# A nanobody against a cyanobacterial nucleotidyl transferase domain

An aspartate, set in a loop just beyond a helix, gave this site a negative charge beside a patch of leucines. The target was a polymerase nucleotidyl transferase domain-containing protein from Cyanophyceae, and the binder was a nanobody (VHH).

Target sequence: MKPVLPNALSPVLKPLKQYLQEHYQDRLNQVVLFGSHARQQATENSDIDILVVLDDPVDASAEGRRTSEFIAQLCLEHDLLISCLFLPTSRYQTENSPLLRNIRQEGIVL

Starting binder sequence: QVQLVESGGGLVQAGGSLRLSCAASGSIISNYHMGWYRQAPGKQRELVAAIFKTGITWYADSVKGRFTLSRDNAKNTVYLQMNSLKPEDTAVYYCNVYDSEQYWGQGTQVTVSS

This is the structural model for those sequences.
């Protein structure tokens, strides 16, 4: 059974996906909601956890800086917290860490 | 209804400091994220700094290391300490809160002379 995207998050996740598509274009492989919101276990203070998979190479700190203004503004506008994790496609496809296993099992591709 | 009042702006020489205040009424600011924006003549309004309800702060790269945002919950007030000011910091500064809709203050002018 595929996880279902929480409807309450659509006003945030749609502009976020659109921004990432415009910013990264063909480098953008996938955007995945994970963590407590994907498990439907989120509380009112839970972060919205987002995995951003980009074509190699990826400097996660640099990508975080490049997107931080948009993310901060989106958080302010919606009274939410968004946490983005940037990962290269090569690691997403091959790495078998507990985190990535959980994302593959519970994550919602946006 | 939320009201926001900015103060603390003025004229300062480059390298100087100012502290901006944003006093809120009609809402308890510790329950919400708050931001400082600025708008220079002929430019779009830009987000400068934010303090989230968790206490986490965010700063634009252009001000990081020079500006510090803090919150006094007892006074329902957010402060922006602006150090090492540069002429390019000249703008009208606005505070903002989202409480069902966006609320803005009237703005306070900051002018940095070279």

All structures and outcomes here were computational predictions, unconfirmed by experiment. Residues are numbered sequentially along each chain, without an antibody numbering scheme.

On the target, Ser68 to His78 formed the helical part of the site. The aspartate, Asp79, followed in a loop with Leu80, and Leu81 lay in a strand. Each step mutated the reference, meaning the best binder so far.

## Step 1: asparagine in place of Trp58

The binder's Trp58, in CDR2, hydrogen-bonded to target Ser68 and lay against Ser68, Glu69 and Ala72. The asparagine variant was predicted to engage the target less strongly than the reference did. It had no reliable pose, perhaps because a small amide could not cover the helix as the indole had.

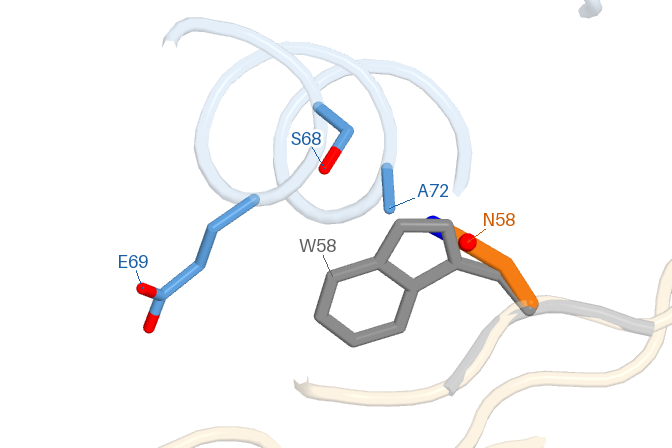
Asparagine (orange) in place of Trp58 (gray), overlaid on the earlier pose beside target Ser68, Glu69 and Ala72 (blue). These views use one predicted model apiece and draw its polar contacts as dashes; the text counts only contacts that most of the models share.

## Step 2: tyrosine in place of Lys53

Lys53, also in CDR2, formed a salt bridge with target Asp79. For the tyrosine variant, predicted affinity fell. The binder could not be placed with confidence, and the loss of the charge pair was a likely cause.

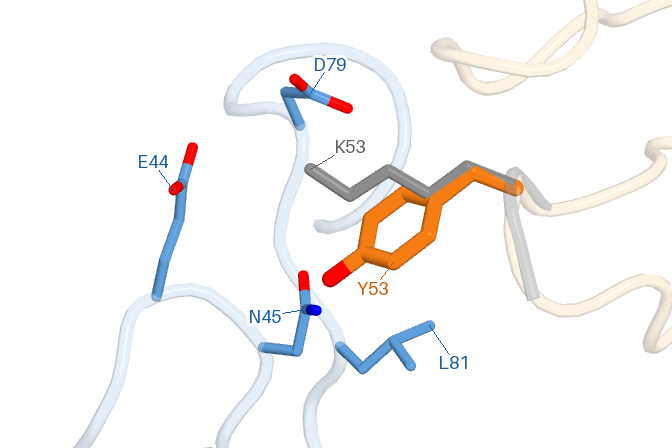
Tyrosine in place of Lys53, near target Glu44, Asn45, Asp79 and Leu81.

## Step 3: lysine in place of Tyr32

Tyr32, in CDR1, only grazed target Asp79. Lysine produced tighter predicted binding, and this variant became the reference. Lys32 made no consistent contact, although binder Gln102 gained a hydrogen bond to the backbone of target Leu76. The contacts left the gain largely unexplained, but a positive charge near Asp79 may have helped.

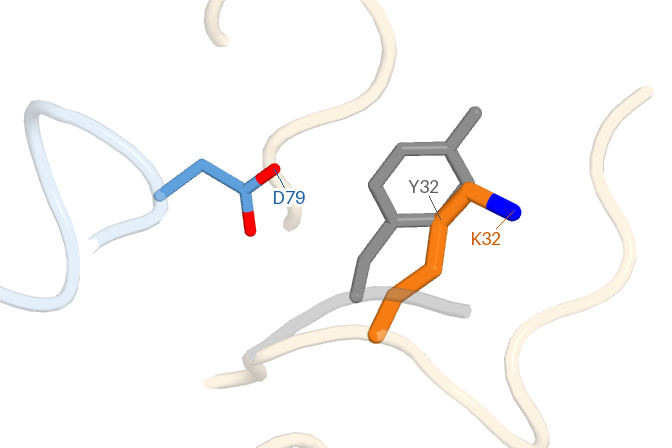
Lysine in place of Tyr32, near target Asp79.

## Step 4: tryptophan in place of Gln102

Gln102, in CDR3, hydrogen-bonded to the backbone of target Leu76 and Glu77. The tryptophan variant engaged the target less strongly in the model and was set aside. The ring rested on both residues without those bonds. Binder Tyr98 shifted from Asp79 to Glu77, and Lys53 lost its salt bridge, suggesting that the added bulk disturbed neighbouring contacts.

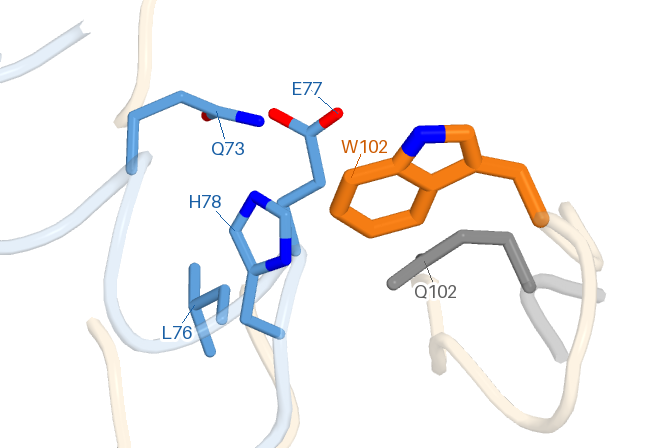
Tryptophan in place of Gln102, near target Gln73, Leu76, Glu77 and His78.

## Step 5: asparagine in place of His33

His33, in CDR1, touched target Leu76, Asp79 and Leu81 and hydrogen-bonded to the Leu80 backbone. With asparagine, predicted affinity rose sharply, giving a new reference.

Asn33 hydrogen-bonded to the backbone of both Cys75 and Leu80, stayed against Leu76 and Asp79, and made a backbone hydrogen bond with Asp79. Binder Lys53 also gained a bond to the Asp79 backbone, while Phe52 and Gln102 lost contacts with Leu76. An amide can donate and accept hydrogen bonds at once, and this compact one probably matched the backbone exposed where the helix ended.

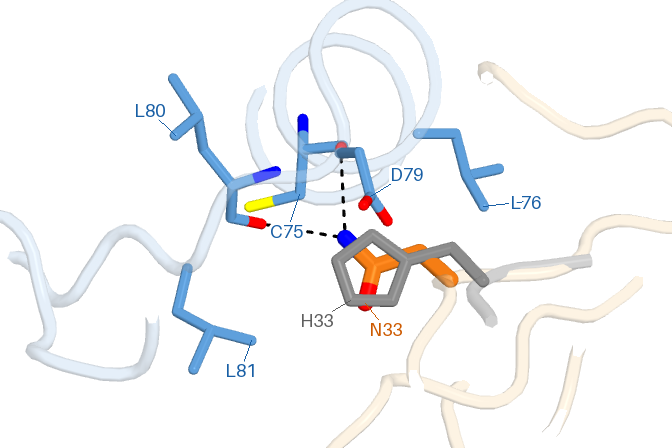
Asparagine in place of His33, among target Cys75, Leu76, Asp79, Leu80 and Leu81.

## Step 6: serine in place of Thr54

Thr54, in CDR2, rested on target Leu81. Serine left predicted binding essentially unaltered, and the reference kept threonine. Ser54 still reached Leu81, so the methyl group seemed dispensable.

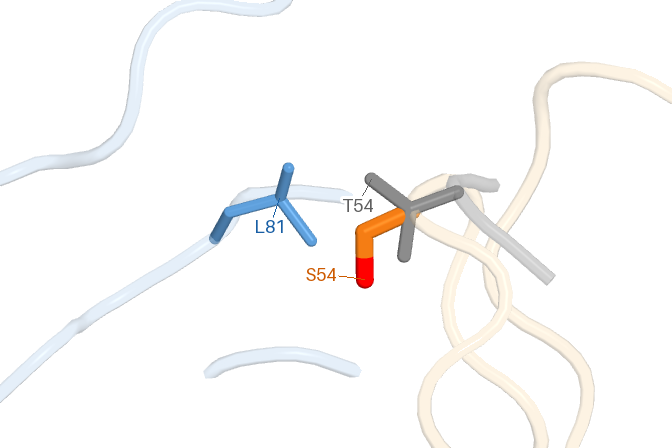
Serine in place of Thr54, beside target Leu81.

## Step 7: arginine in place of Lys32, histidine in place of Asn33, leucine in place of Tyr98

In the reference, Lys32 now touched target Asp79, Asn33 held the backbone around it, and Tyr98 of CDR3 lay across Glu77, His78 and Asp79. The triple variant was predicted to engage the target far less strongly, and no dependable pose emerged. Undoing the mutation of step 5 plausibly contributed, but the three effects could not be separated.

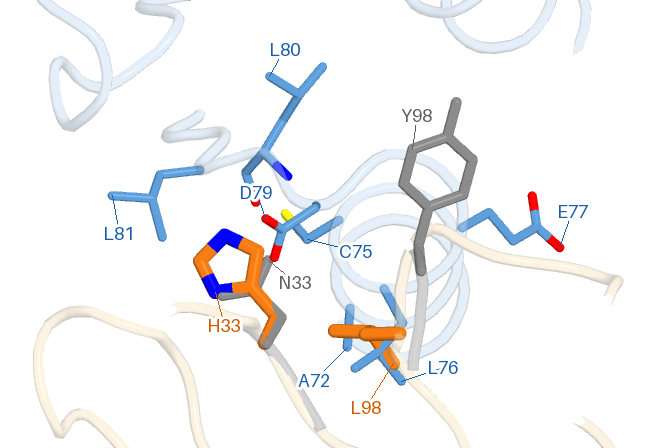
Histidine in place of Asn33 and leucine in place of Tyr98, overlaid on the earlier pose near target Cys75, Leu76, Glu77 and Asp79.

## Step 8: tyrosine in place of Gln102

Gln102 now lay against target Glu77 and hydrogen-bonded to its backbone. For the tyrosine variant, computed affinity fell. Tyr102 kept that bond and added contact with Leu76, so the contacts did not explain the decline. As with tryptophan, an aromatic ring seemed unsuited to this position.

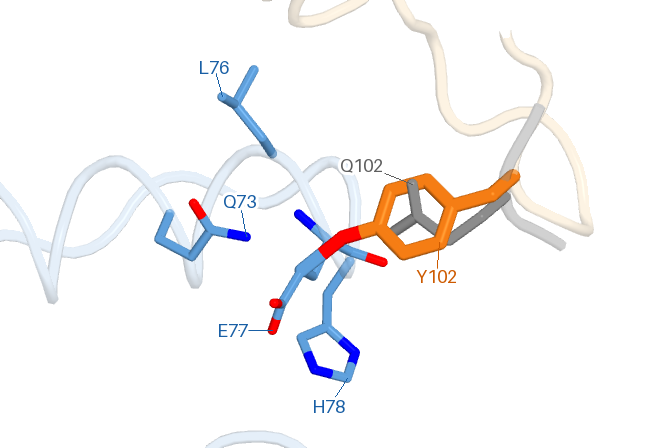
Tyrosine in place of Gln102, near target Gln73, Leu76, Glu77 and His78.

## Step 9: lysine in place of Gln102

The same glutamine, bonded to the target's Glu77 backbone, was next exchanged for lysine. This produced about the same predicted binding, and glutamine stayed. Lys102 traded the backbone bond for a salt bridge with Glu77, apparently an even exchange between flexible polar side chains.

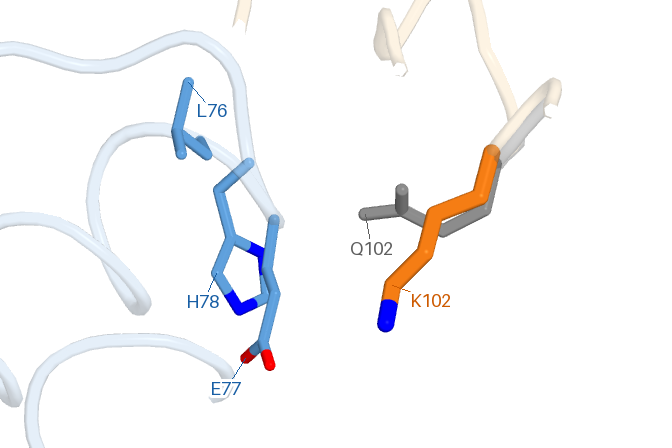
Lysine in place of Gln102, near target Leu76, Glu77 and His78.

## Step 10: phenylalanine in place of Asn33

Asn33 linked the backbone of target Cys75 and Leu80. The phenylalanine variant was predicted to engage the target far less strongly than the reference did. Its placement was uncertain. A phenyl ring cannot make those hydrogen bonds and was probably too large for the space.

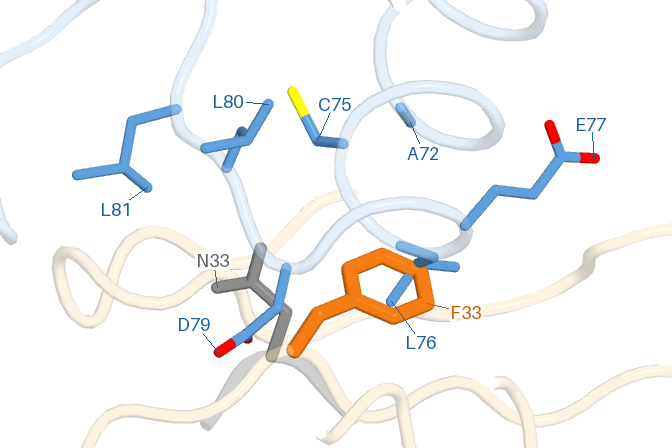
Phenylalanine in place of Asn33, overlaid on the earlier pose near target Cys75, Leu76, Asp79 and Leu80.

## Step 11: glycine in place of Asn33

Glycine removed the side chain that bonded to target Cys75 and Leu80. Predicted affinity fell steeply. Gly33 merely brushed Leu76 and Asp79. Binder Phe52 regained Leu76, but framework Tyr37 lost it, and Lys53 lost its salt bridge. Small size alone was evidently insufficient, and the amide itself appeared to matter.

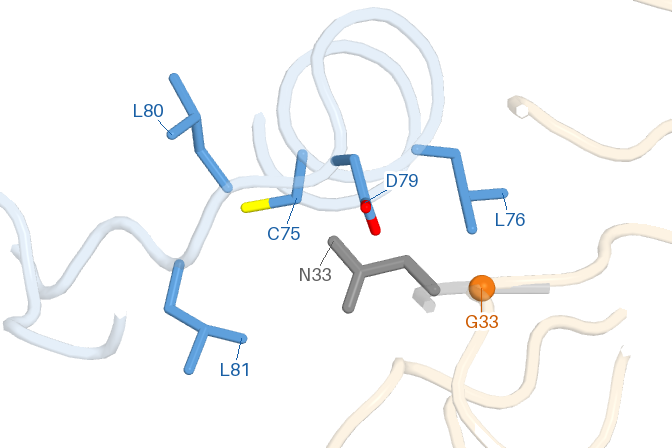
Glycine in place of Asn33, near target Cys75, Leu76, Asp79, Leu80 and Leu81.

## Step 12: tryptophan in place of Lys53

Lys53 held target Asp79 by both a salt bridge and a backbone hydrogen bond, and also touched Leu81. Tryptophan produced much weaker predicted binding. Its ring spread over Asn45, Asp79, Leu80 and Leu81, while binder Tyr98 lost His78. Broader contact apparently could not replace the polar bonds to Asp79.

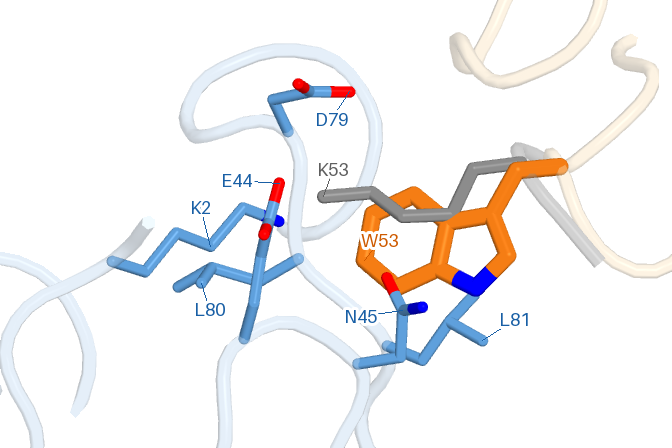
Tryptophan in place of Lys53, near target Asn45, Asp79, Leu80 and Leu81.

## Step 13: arginine in place of Gly35

Gly35, in CDR1, lay just within reach of target Leu76. The arginine variant engaged the target far less strongly in the model and settled into no trustworthy pose. A long, charged side chain probably crowded the space that the hydrophobic leucine occupied.

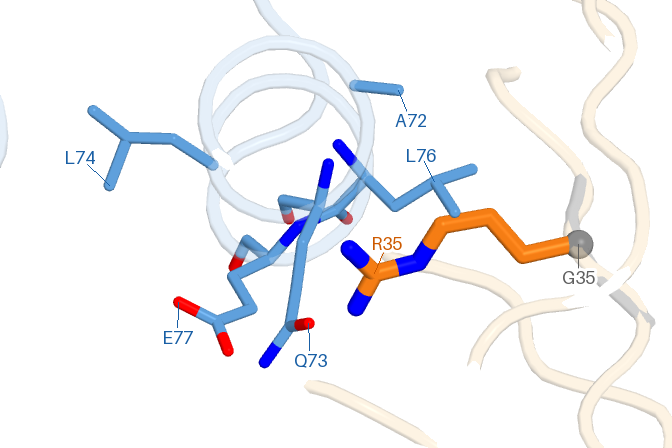
Arginine in place of Gly35, overlaid on the earlier pose near target Ala72, Gln73, Leu76 and Glu77.

## Step 14: threonine in place of Lys53

Lys53 still paired with target Asp79 and leaned on Leu81. For the threonine variant, predicted affinity fell. Thr53 had only a glancing contact with Leu81, and binder Thr54 lost that residue. Small and large neutral replacements had now both fared worse, pointing to a need for positive charge with reach.

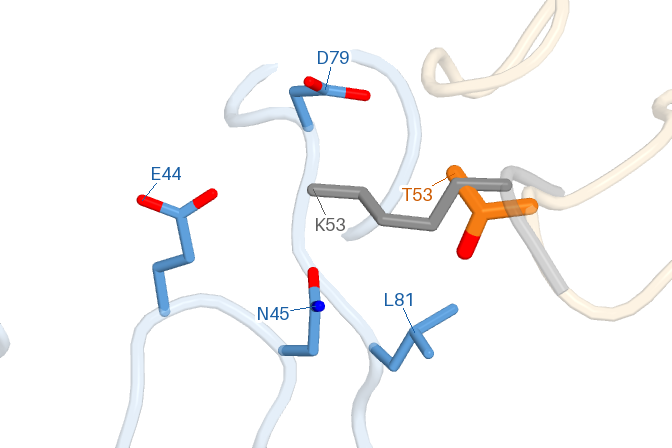
Threonine in place of Lys53, near target Glu44, Asn45, Asp79 and Leu81.

## Step 15: serine in place of Thr54, serine in place of Ile56, lysine in place of Tyr98

Thr54 touched target Leu81, Ile56 of CDR2 had no lasting contact, and Tyr98 covered Glu77, His78 and Asp79. Together the mutations produced tighter predicted binding, and all three passed into the reference.

Ser54 and Lys98 kept their predecessors' partners, and Ser56 stayed clear of the target. Framework Tyr37 gained a hydrogen bond and packing with target Gln73, while Leu47 lost Gln73 and Lys53 lost its packing on Asp79. Lys98 may have complemented the nearby acidic residues, although it formed no salt bridge. Ser54 alone had been neutral, but the gain could not be assigned to any one mutation.

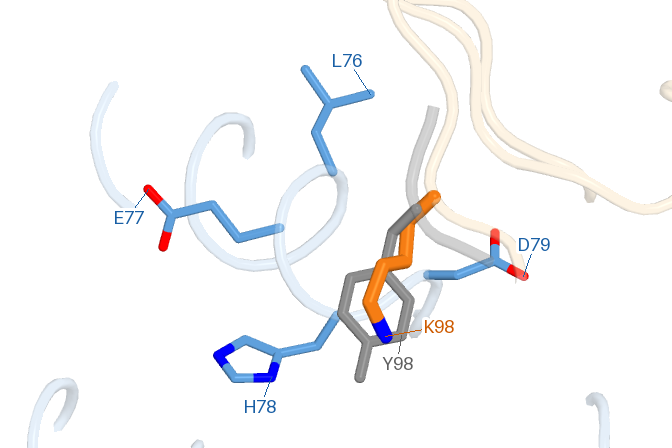
Lysine in place of Tyr98, near target Leu76, Glu77, His78 and Asp79.

## Step 16: arginine in place of Lys53, phenylalanine in place of Trp58, tyrosine in place of Lys98

Lys53 bonded to target Asp79, Trp58 bonded to Ser68, and Lys98 lay along Glu77 to Asp79. This variant was predicted to engage the target far less strongly than the reference did.

Arg53 kept the bonds to Asp79 and added hydrogen bonds to Asn45 and the Glu44 backbone. Phe58 preserved the helix packing but lacked the bond to Ser68. Tyr98 touched the same residues as lysine had, and binder Tyr37 lost Gln73. The missing bonds or the reduced positive charge may have outweighed arginine's additions, though no mutation was isolated.

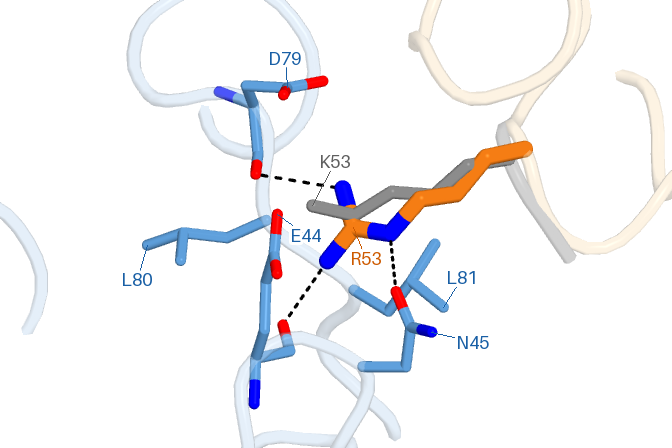
Arginine in place of Lys53, near target Glu44, Asn45, Asp79, Leu80 and Leu81.

## Step 17: tyrosine in place of Lys32

By now Lys32 formed a salt bridge with target Asp79. With tyrosine restored, predicted affinity fell sharply. The ring scarcely reached Asp79, and binder Tyr37 lost Gln73 and Leu76, although Leu47 regained Gln73. Together with step 3, this suggested that the positive charge helped seat the binder.

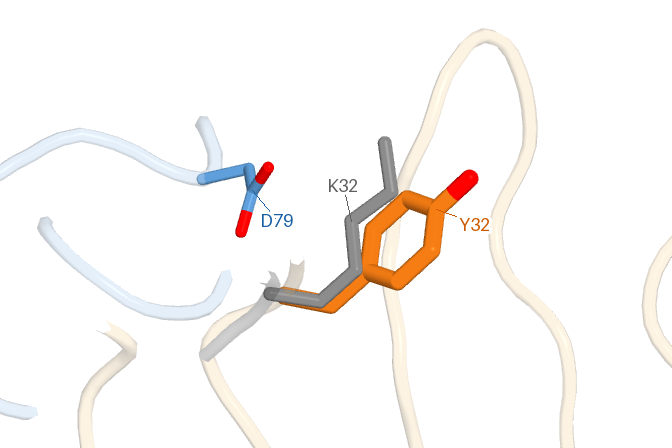
Tyrosine in place of Lys32, near target Asp79.

## Step 18: phenylalanine in place of Asn33

Asn33 retained its bonds to the backbone of target Cys75 and Leu80 in the current reference. Phenylalanine produced much weaker predicted binding and, as in step 10, no credible pose. The intervening mutations had apparently not eased the need for a compact polar residue.

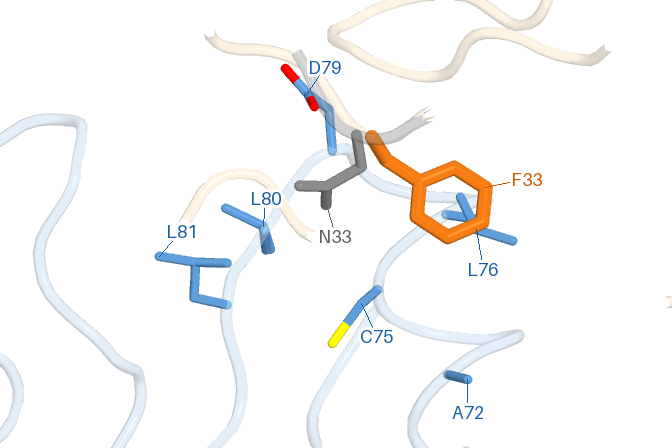
Phenylalanine in place of Asn33, overlaid on the earlier pose near target Cys75, Leu76, Asp79 and Leu80.

## Step 19: tyrosine in place of Ala50

Ala50, in CDR2, sat against target Leu76. The tyrosine variant was predicted to engage the target far less strongly, and its position could not be resolved. As at position 35, there was probably no room for a large side chain beside the leucine.

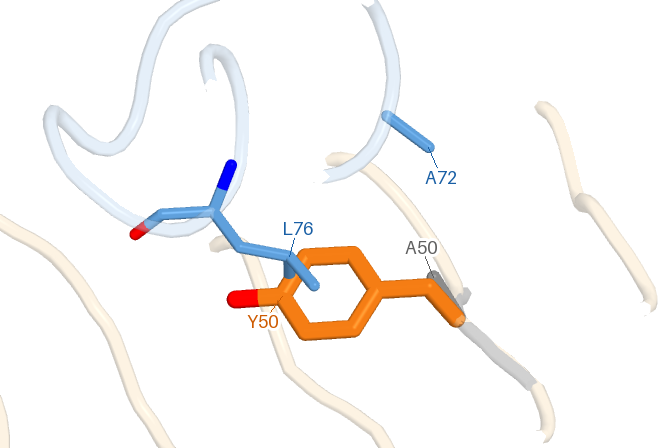
Tyrosine in place of Ala50, overlaid on the earlier pose near target Ala72 and Leu76.

## The resulting design

The best design was the reference from step 15, which differed from the start by Lys32, Asn33, Ser54, Ser56 and Lys98. Its predicted binding was far stronger than that of the starting binder, and its interface was modelled with confidence.

Final binder sequence: QVQLVESGGGLVQAGGSLRLSCAASGSIISNKNMGWYRQAPGKQRELVAAIFKSGSTWYADSVKGRFTLSRDNAKNTVYLQMNSLKPEDTAVYYCNVKDSEQYWGQGTQVTVSS

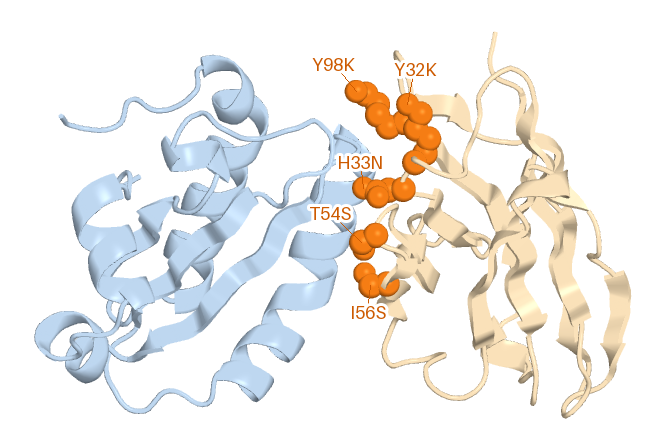
The whole final complex, with the target pale blue, the binder pale orange and the side chains that differ from the start as orange spheres.

## What the target wants from a binder

The predictions favored positive charge around target Asp79, supplied by salt bridges from binder Lys32 and Lys53. Lys98 lay nearby, but its own contribution was not isolated. They also strongly favored asparagine at binder position 33, bonded to the backbone of target Cys75 and Leu80. Histidine there was inferior, and phenylalanine and glycine were heavily penalized.

Along the helix, the predictions favored keeping binder Gly35 and Ala50 small beside target Leu76, and keeping Trp58 over Ser68, Glu69 and Ala72. Binder Tyr37, Leu47 and Phe52 completed this surface but were never varied. Position 54 accepted serine or threonine against target Leu81, and position 102 accepted glutamine or lysine against Glu77.

The changes to avoid, by these predictions, were neutral replacements for Lys32 or Lys53, bulk at positions 33, 35 and 50, asparagine at 58, and aromatic rings at 102. Larger side chains often touched more of the target yet gave weaker modelled binding than well-placed charges and hydrogen bonds did.